The binder, a nanobody, covers a surface of strands and adjoining loops on a 10 kDa chaperonin from a marine sediment metagenome. The strands present a mixture of aliphatic and charged side chains, bordered by the target's N-terminus, a proline-containing loop and a short polar turn.

Target sequence: MKLRPLHDYILVDQPQAKNISYGGIIIAGDQEKPLRGTVLEVGPGRFFCDKRIKPTVKVGDTVLFGKSVGEEVELDSNTTIFVLRETQILAVVE

Starting nanobody: QVQLVESGGGLVQPGGSLRLSCAASGFSMYYTTMSWVRQAPGEGFEWVSSIGHIGKREDGDSAKGRFTTSRDDAKNTLYLQMSNLQPEDTGVYYCATGRIWDGEPEFKSWGQGTQVTVSS

Backbone model:
């Protein structure tokens, strides 16, 4: 399945975090860090003043984004992606 | 049902070459990072390489300069071209979905492996 994001939507791949359990309690400490993901698809950008403003990220970039943003989408039994707006991306990791 | 089937292993002399294949079924590889992992006899698993959505590769130390990972998303198949093989490359080579992030493996699915033996 191929996706073509609209507007300034950005699709990212992110690693699944491993669950760590101590006596049945999930430890959330390290889970509070911003998430990292690889950009899979980039939308054409939003319009502003009759111009399309292309996003500054590109396919293949590693990006940081906040833990509570975006939409997680399951494409099939083995593939889960995040859908973000460009403004929800904090940084590109170089 | 997700299935990964490796093939192309065999016996080869030192300095030889092999091309491994991994046929994926039950899912599309298109957005998936794919990896090769190997296990020498009596050893733990060693990450060999990974290749992402647009063909961006990351290679482990053992693969640099000798091994090339590639993908054919139309055939849903992952490849590992190995050259200049040495006896220490002997082991079972596994195809997996996912990659290693900062020393933590993130593999969801694994194949059954294909044996590579480098011996004179």
């Amino acid at each position: 399945m191929k996706l073509r994001p609209l507007h300034d939507y950005i699709l990212v791949d992110q690693p699944q975090a491993k669950n760590i359990s101590y006596g049945g309690i999930i430890i959330a400490g390290d889970q509070e860090k911003p998430l990292r993901g690889t950009v899979l698809e980039v939308g054409p950008g939003r319009f502003f003043c009759d111009k399309r403003i292309k996003p500054t990220v590109k396919v293949g970039d590693t990006v940081l984004f906040g833990k509570s943003v975006g939409e997680e989408v399951e494409l099939d039994s083995n593939t889960t992606i995040f859908v973000l707006r460009e403004t929800q991306i904090l940084a590109v990791v170089e | 049902q997700v299935q990964l089937v490796e093939s192309g292993g065999g016996l080869v002399q030192p300095g030889g070459s092999l091309r491994l294949s991994c046929a994926a079924s039950g899912f599309s590889m298109y957005y998936t990072t794919m990896s090769w992992v190997r296990q020498a006899p009596g050893e733990g698993f060693e990450w060999v390489s990974s290749i992402g959505h647009i063909g961006k590769r990351e290679d482990g130390d053992s693969a640099k300069g000798r091994f090339t990972t590639s993908r054919d998303d139309a055939k849903n198949t992952l490849y590992l071209q190995m050259s200049n093989l040495q006896p220490e490359d002997t082991g079972v080579y596994y195809c997996a979905t996912g990659r290693i992030w900062d020393g933590e493996p993130e593999f969801k699915s694994w194949g059954q492996g294909t044996q590579v033996t480098v011996s004179s």

Residues are numbered sequentially along each chain, without an antibody scheme. All structures and outcomes here are predicted; none is measured. Each mutant is made from and compared with the parent, the highest-ranking design up to that point.

## F27K+T32Y

In CDR1, Phe27 rests against target Asn78 in the polar turn, while Thr32 grazes target Asn78 and Thr79. The mutant ranks far lower than the parent. It has no reliable modelled placement, so its contacts are unknown. Losing the ring or crowding the turn with tyrosine could each be responsible.

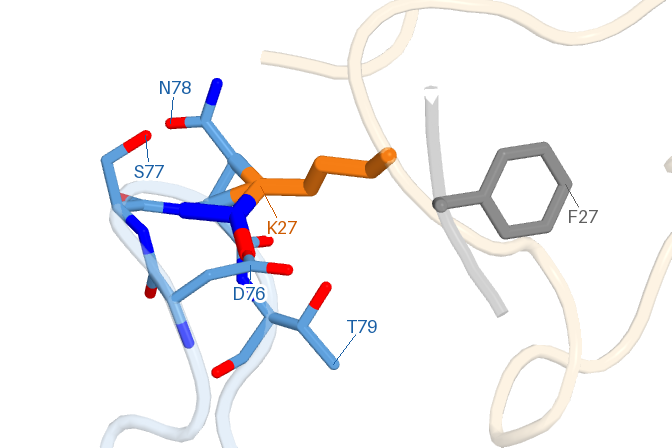
F27K beside target Asp76, Ser77, Asn78 and Thr79, with the old side chain gray, the new one orange and target residues blue. The close-ups each come from a single predicted structure, whose polar contacts are dashed; a bond that most other predictions lack is treated as absent in the text.

## Y30K+K56N+D102G

Tyr30 of CDR1 lies against target Lys2, Lys56 of CDR2 hydrogen-bonds to the backbone of target Gly60, and Asp102 of CDR3 forms a salt bridge with target Arg36. With these replaced, the design ranks far lower, and its position is uncertain. Glycine cannot keep the salt bridge, and lysine at 30 may repel target Lys2, but the effects cannot be separated.

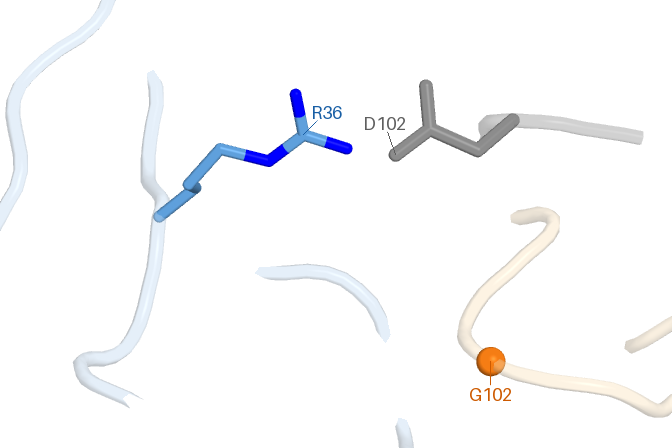
D102G near target Arg36, with the mutant laid onto the parent's pose.

## E106R+S109T

In CDR3, Glu106 contacts target Gln16 and hydrogen-bonds to its backbone, while Ser109 hydrogen-bonds to target Asn78. The ranking is essentially unchanged, and the parent stays. Arg106 only brushes target Pro15 and Gln16, Thr109 preserves the bond to the turn, and binder Phe45 and Trp110 gain contact with target Tyr22. The negative charge at 106 appears dispensable.

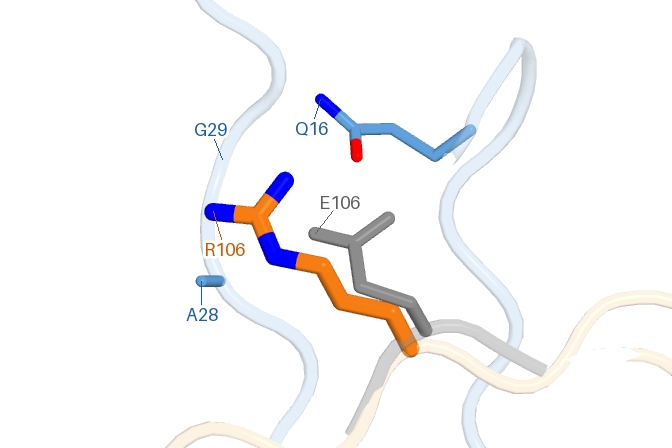
E106R with target Gln16, Ala28 and Gly29, the parent laid onto the mutant's pose.

## F27I+S109Y

Binder Phe27 and Ser109 both meet target Asn78, through packing and a hydrogen bond respectively. This pair of changes ranks lower. No dependable arrangement emerges, though one may infer that the turn is poorly served by a branched chain replacing a flat ring, a bulky phenol replacing a small hydroxyl, or both.

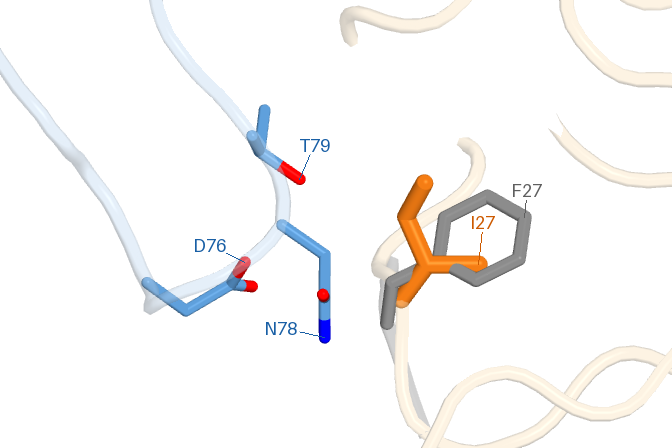
F27I beside target Asp76, Asn78 and Thr79.

## I54L+D102R+E106D

Ile54 of CDR2 touches target Val59, while binder Asp102 and Glu106 engage target Arg36 and Gln16. The combination ranks lower and cannot be placed with confidence. Charge reversal at 102 is a plausible cause, since it would set arginine against arginine, although the reshaped side chain at 54 and the shorter acid at 106 may contribute.

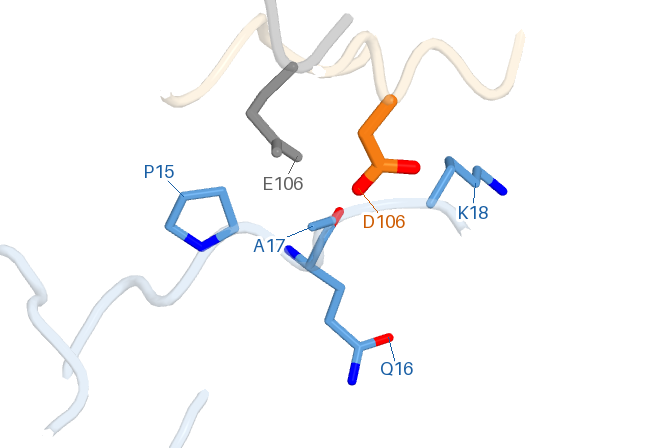
E106D near target Pro15, Gln16, Ala17 and Lys18.

## I100V

Ile100 sits in CDR3 without a persistent target contact. Shortening it to valine leaves the ranking about level, and the change is not kept. Valine is equally disengaged, so the missing methyl group probably matters little to the interface.

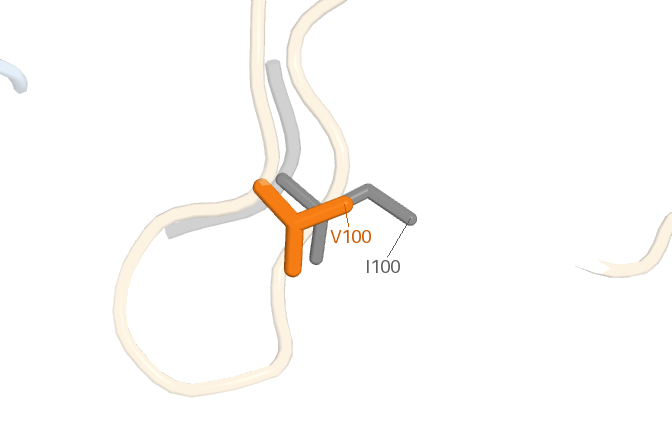
I100V, with no target residue close enough to draw.

## T32P+P105T

Binder Thr32 lightly touches target Asn78 and Thr79, whereas Pro105 of CDR3 has no regular partner. The mutant ranks alongside the parent, which is retained. Pro32 settles against target Thr79, binder Ile54 gains contact with target Gly60, and Thr105 stays free. A hydroxyl at 32 therefore seems unnecessary.

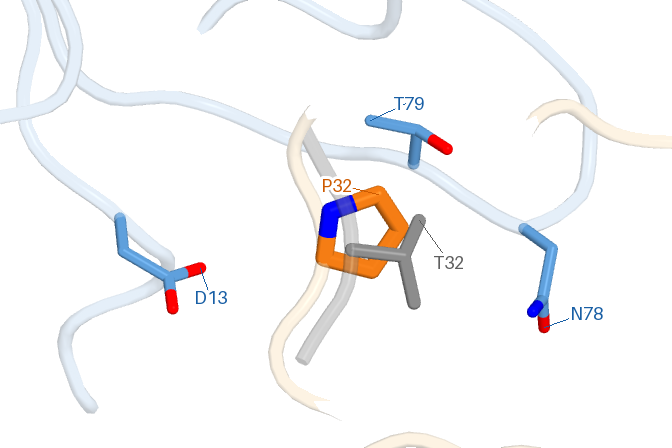
T32P with target Asp13, Asn78 and Thr79.

## P105F

Binder Pro105, which makes no lasting contact with the target, becomes phenylalanine. The rank hardly moves, and the parent stands. The ring also finds no stable partner, suggesting that hydrophobic bulk offers little without a surface to bury it against.

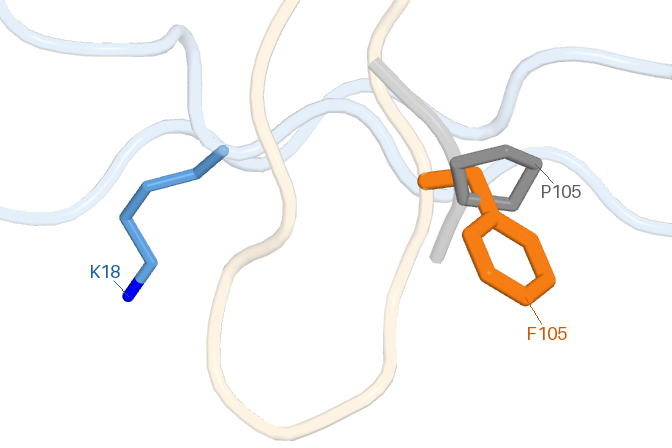
P105F near target Lys18.

## K108R

Lys108 in CDR3 hydrogen-bonds to the backbone of target Asn78. Arginine ranks about the same and is not adopted. It lies against target Gln16 instead, apparently exchanging one interaction for another of similar value while conserving the charge.

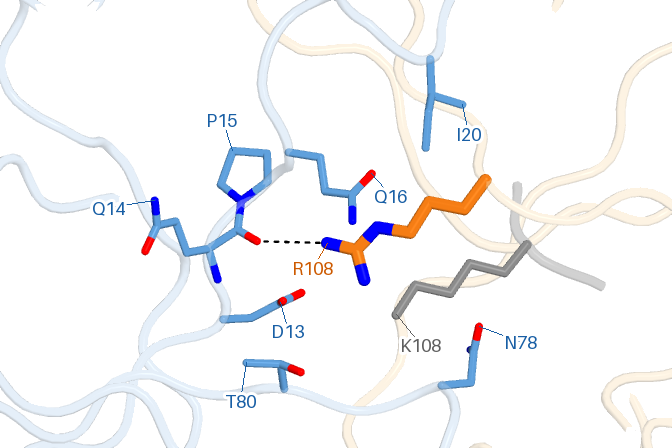
K108R among target Asp13, Gln14, Pro15, Gln16, Ile20, Asn78 and Thr80.

## T97S+I100V+E106F

Within CDR3, Thr97 skims target Asn78, Ile100 has no consistent contact, and Glu106 engages target Gln16. The mutant ranks higher and becomes the parent.

Ser97 now hydrogen-bonds to target Asn78, and Phe106 lies against target Pro15. Binder Lys108 and Trp110 also gain packing with target Asn78 and Tyr22, respectively. An aromatic face suits proline's nonpolar ring, and serine may orient its hydroxyl more freely than threonine. Since I100V alone is neutral, the gain probably comes from one or both of the other changes.

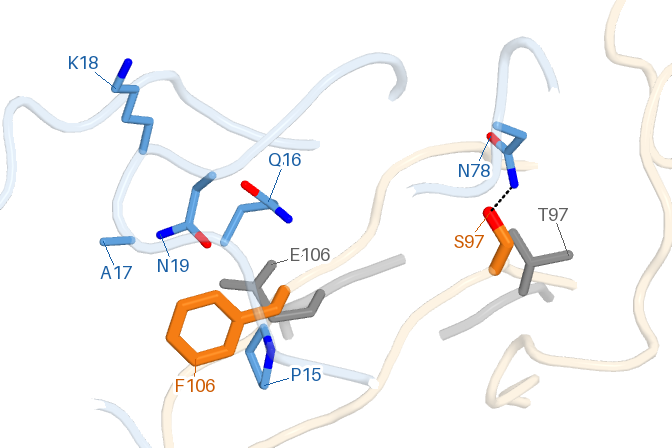
E106F and T97S with target Pro15 through Asn19, and Asn78.

## F27Y+S28D

In CDR1, Phe27 contacts target Asn78, and the backbone of Ser28 hydrogen-bonds to target Asp76. The resulting design ranks higher, so both changes are carried forward.

Those interactions persist, while Asp28 adds a hydrogen bond to the backbone of target Met1 and binder Thr32 closes against target Thr79. A carboxylate is a good acceptor and may suit the target's N-terminus, though its contribution cannot be distinguished from that of tyrosine.

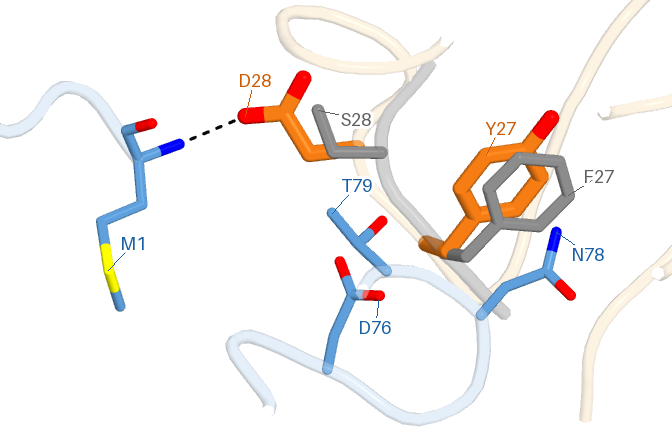
S28D and F27Y beside target Met1, Asp76, Asn78 and Thr79.

## Y31L

Tyr31 of CDR1 nestles among target Lys2, Leu3, Leu40, Glu41 and Leu75, hydrogen-bonding to Glu41 and the Leu3 backbone. Leucine in its place ranks far lower.

Leu31 reaches only target Leu3, and binder Asp28 loses its backbone bond to target Asp76. New contacts from binder Phe45 and His53 to target Ile25 and Glu41 do not compensate. The site appears to need both a ring to fill it and a hydroxyl to satisfy its polar groups.

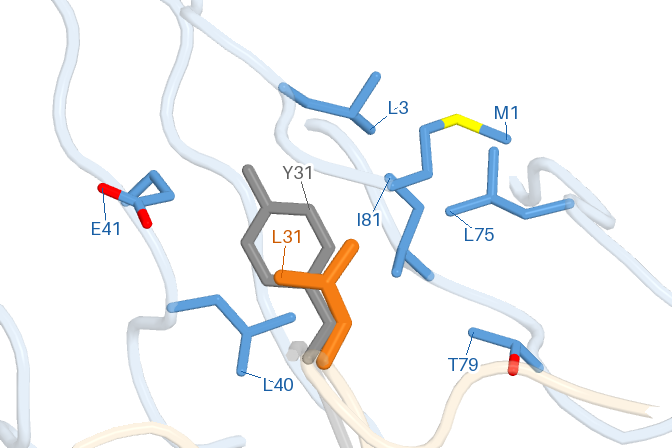
Y31L among target Met1, Leu3, Leu40, Glu41, Leu75, Thr79 and Ile81.

## Y30F+F107T

Binder Tyr30 leans on target Lys2, and Phe107 of CDR3 on target Tyr22. Together the changes rank far lower. Phe30 keeps its contact, but Thr107 disengages. Binder Trp101 parts from target Pro15 and Gly37, and binder Thr32 from target Thr79, although binder Arg99 gains a salt bridge with target Asp13. Losing the ring at 107 may unsettle CDR3, but a role for the hydroxyl at 30 remains possible.

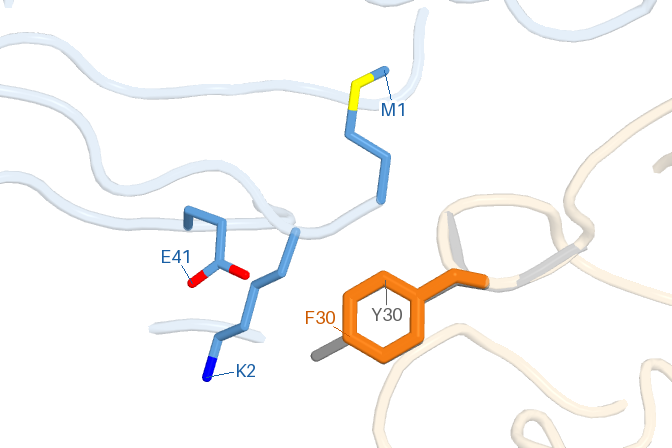
Y30F near target Met1, Lys2 and Glu41.

## T32A

In this parent, binder Thr32 sits against target Thr79. Trimmed to alanine, the mutant ranks lower. Ala32 holds no contact, and binder Ser97 loses its hydrogen bond to target Asn78. Given the earlier tolerance of proline, the position probably needs enough bulk to reach the turn.

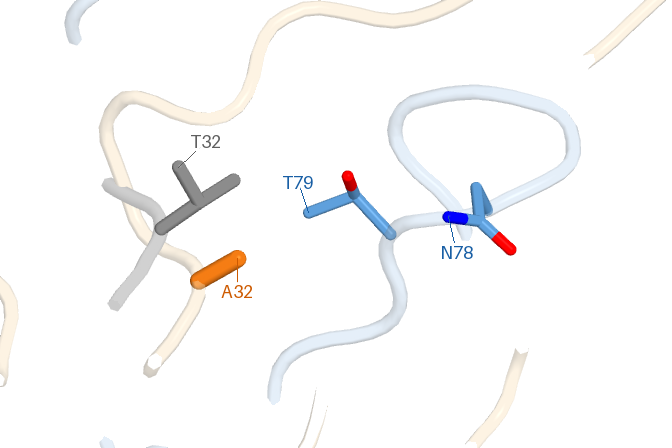
T32A beside target Asn78 and Thr79.

## W101Y+P105Q+F106K

In CDR3, Trp101 spans target Pro15, Arg36, Gly37 and Thr62, Phe106 meets target Pro15 and Ile20, and Pro105 is unengaged. This mutant ranks lower than the parent. Tyr101 retains only target Pro15, Lys106 just grazes target Gln16 and Ala17, and Gln105 finds no partner. Reduced aromatic coverage at 101, 106 or both is the likely cost.

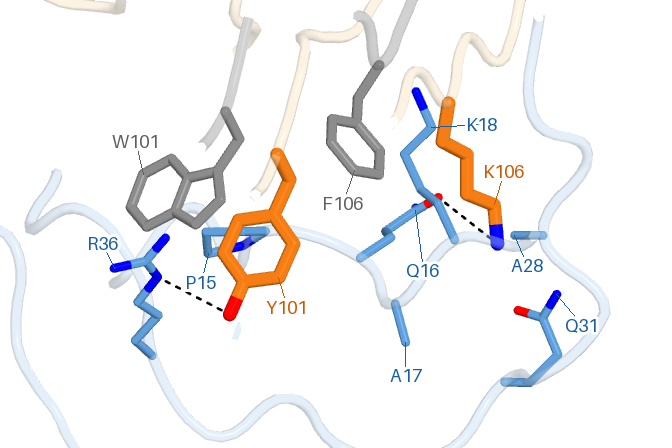
W101Y and F106K with target Pro15 through Lys18, Ala28, Gln31 and Arg36.

## Y27R

The ring of binder Tyr27 lies against target Asn78. With arginine here, the design ranks far lower. Arg27 still contacts that residue and even bonds to its backbone, but binder Ser97 and Ser109 lose their hydrogen bonds to it, and binder Thr32 leaves target Thr79. The ring may hold the turn where other side chains can reach it, consistent with the earlier lysine and isoleucine mutants.

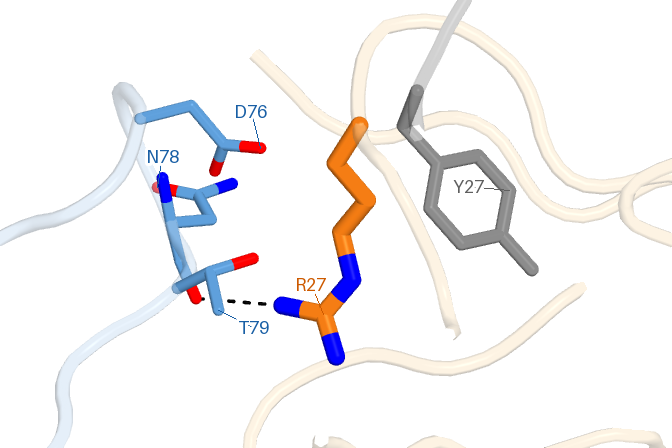
Y27R beside target Asp76, Asn78 and Thr79.

## G26R+P105I

Gly26 of CDR1 has only a glancing contact with target Ser77, and binder Pro105 has none that persists. The pair ranks lower. Contacts at both positions are much as before, while binder Trp101 loses target Thr62, which does not clearly explain the result. Replacing glycine or proline might alter the shape of either loop.

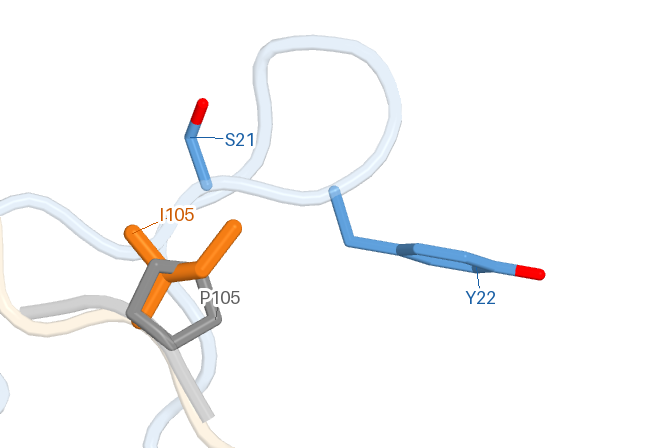
P105I near target Ser21 and Tyr22.

## K108M

Binder Lys108 now lies along target Asn78 and hydrogen-bonds to target Thr80. Methionine ranks higher, making this mutant the parent.

Met108 rests against target Gln16, and binder Phe106 gains target Gln31, although binder Trp101 gives up target Gly37. Arginine reaches the same glutamine in an earlier parent without benefit, so that contact alone seems insufficient. An uncharged, flexible chain may let CDR3 settle more favorably against the loop.

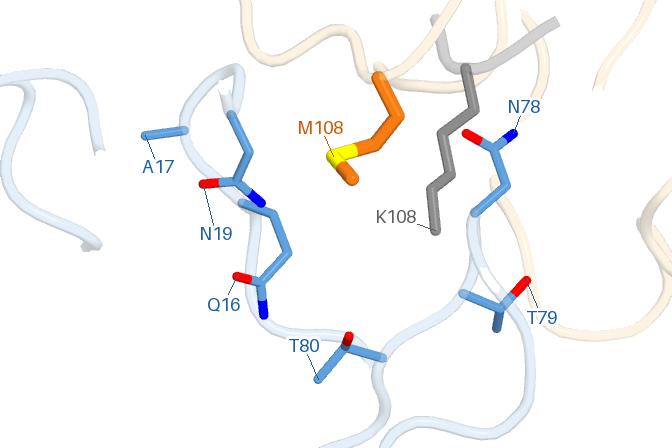
K108M among target Gln16, Ala17, Asn19, Asn78, Thr79 and Thr80.

## S109A

Binder Ser109 hydrogen-bonds to target Asn78, and alanine removes its hydroxyl. The mutant ranks lower and is set aside. Ala109 makes only faint contact with the turn. Because the earlier threonine mutant keeps both bond and rank, a small hydroxyl-bearing side chain appears to be what counts.

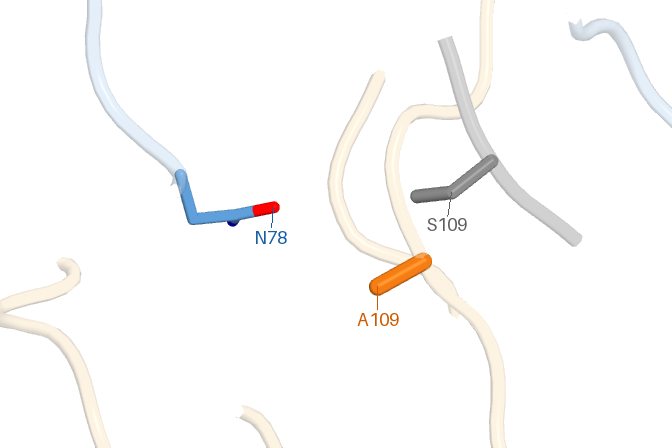
S109A beside target Asn78.

## The resulting design and its interface

The best design overall carries F27Y+S28D+T97S+I100V+E106F+K108M. It ranks far higher than the starting nanobody, and its interface is predicted with moderate confidence.

Final sequence: QVQLVESGGGLVQPGGSLRLSCAASGYDMYYTTMSWVRQAPGEGFEWVSSIGHIGKREDGDSAKGRFTTSRDDAKNTLYLQMSNLQPEDTGVYYCASGRVWDGEPFFMSWGQGTQVTVSS

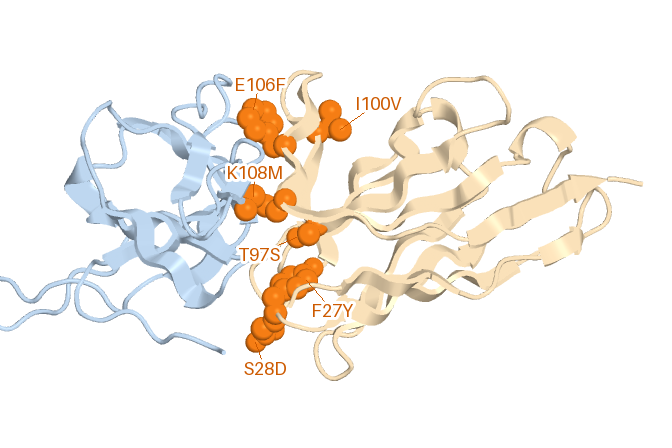
The final complex, with the target pale blue, the binder pale orange and side chains that differ from the start as orange spheres.

The predictions favor a binder that surrounds the target's Asn78 turn with an aromatic ring at 27, small hydroxyl side chains at 97 and 109, and a compact residue larger than alanine at 32. Near the target's N-terminus, they favor tyrosine at 31 for both packing and hydrogen bonding, with aspartate at 28. Around target Pro15 and Gln16, they favor tryptophan at 101, phenylalanine at 106 and uncharged methionine at 108. The preferences at 28, 97, 101 and 106 rest on combined changes and are less certain, as is the case for keeping binder Tyr30, Asp102 and Phe107.

Binder positions 100 and 105 offer little direct contact. For predicted binding, the clearest things to avoid are a positive charge at 27, leucine in place of tyrosine at 31, and trimming 32 or 109 to alanine.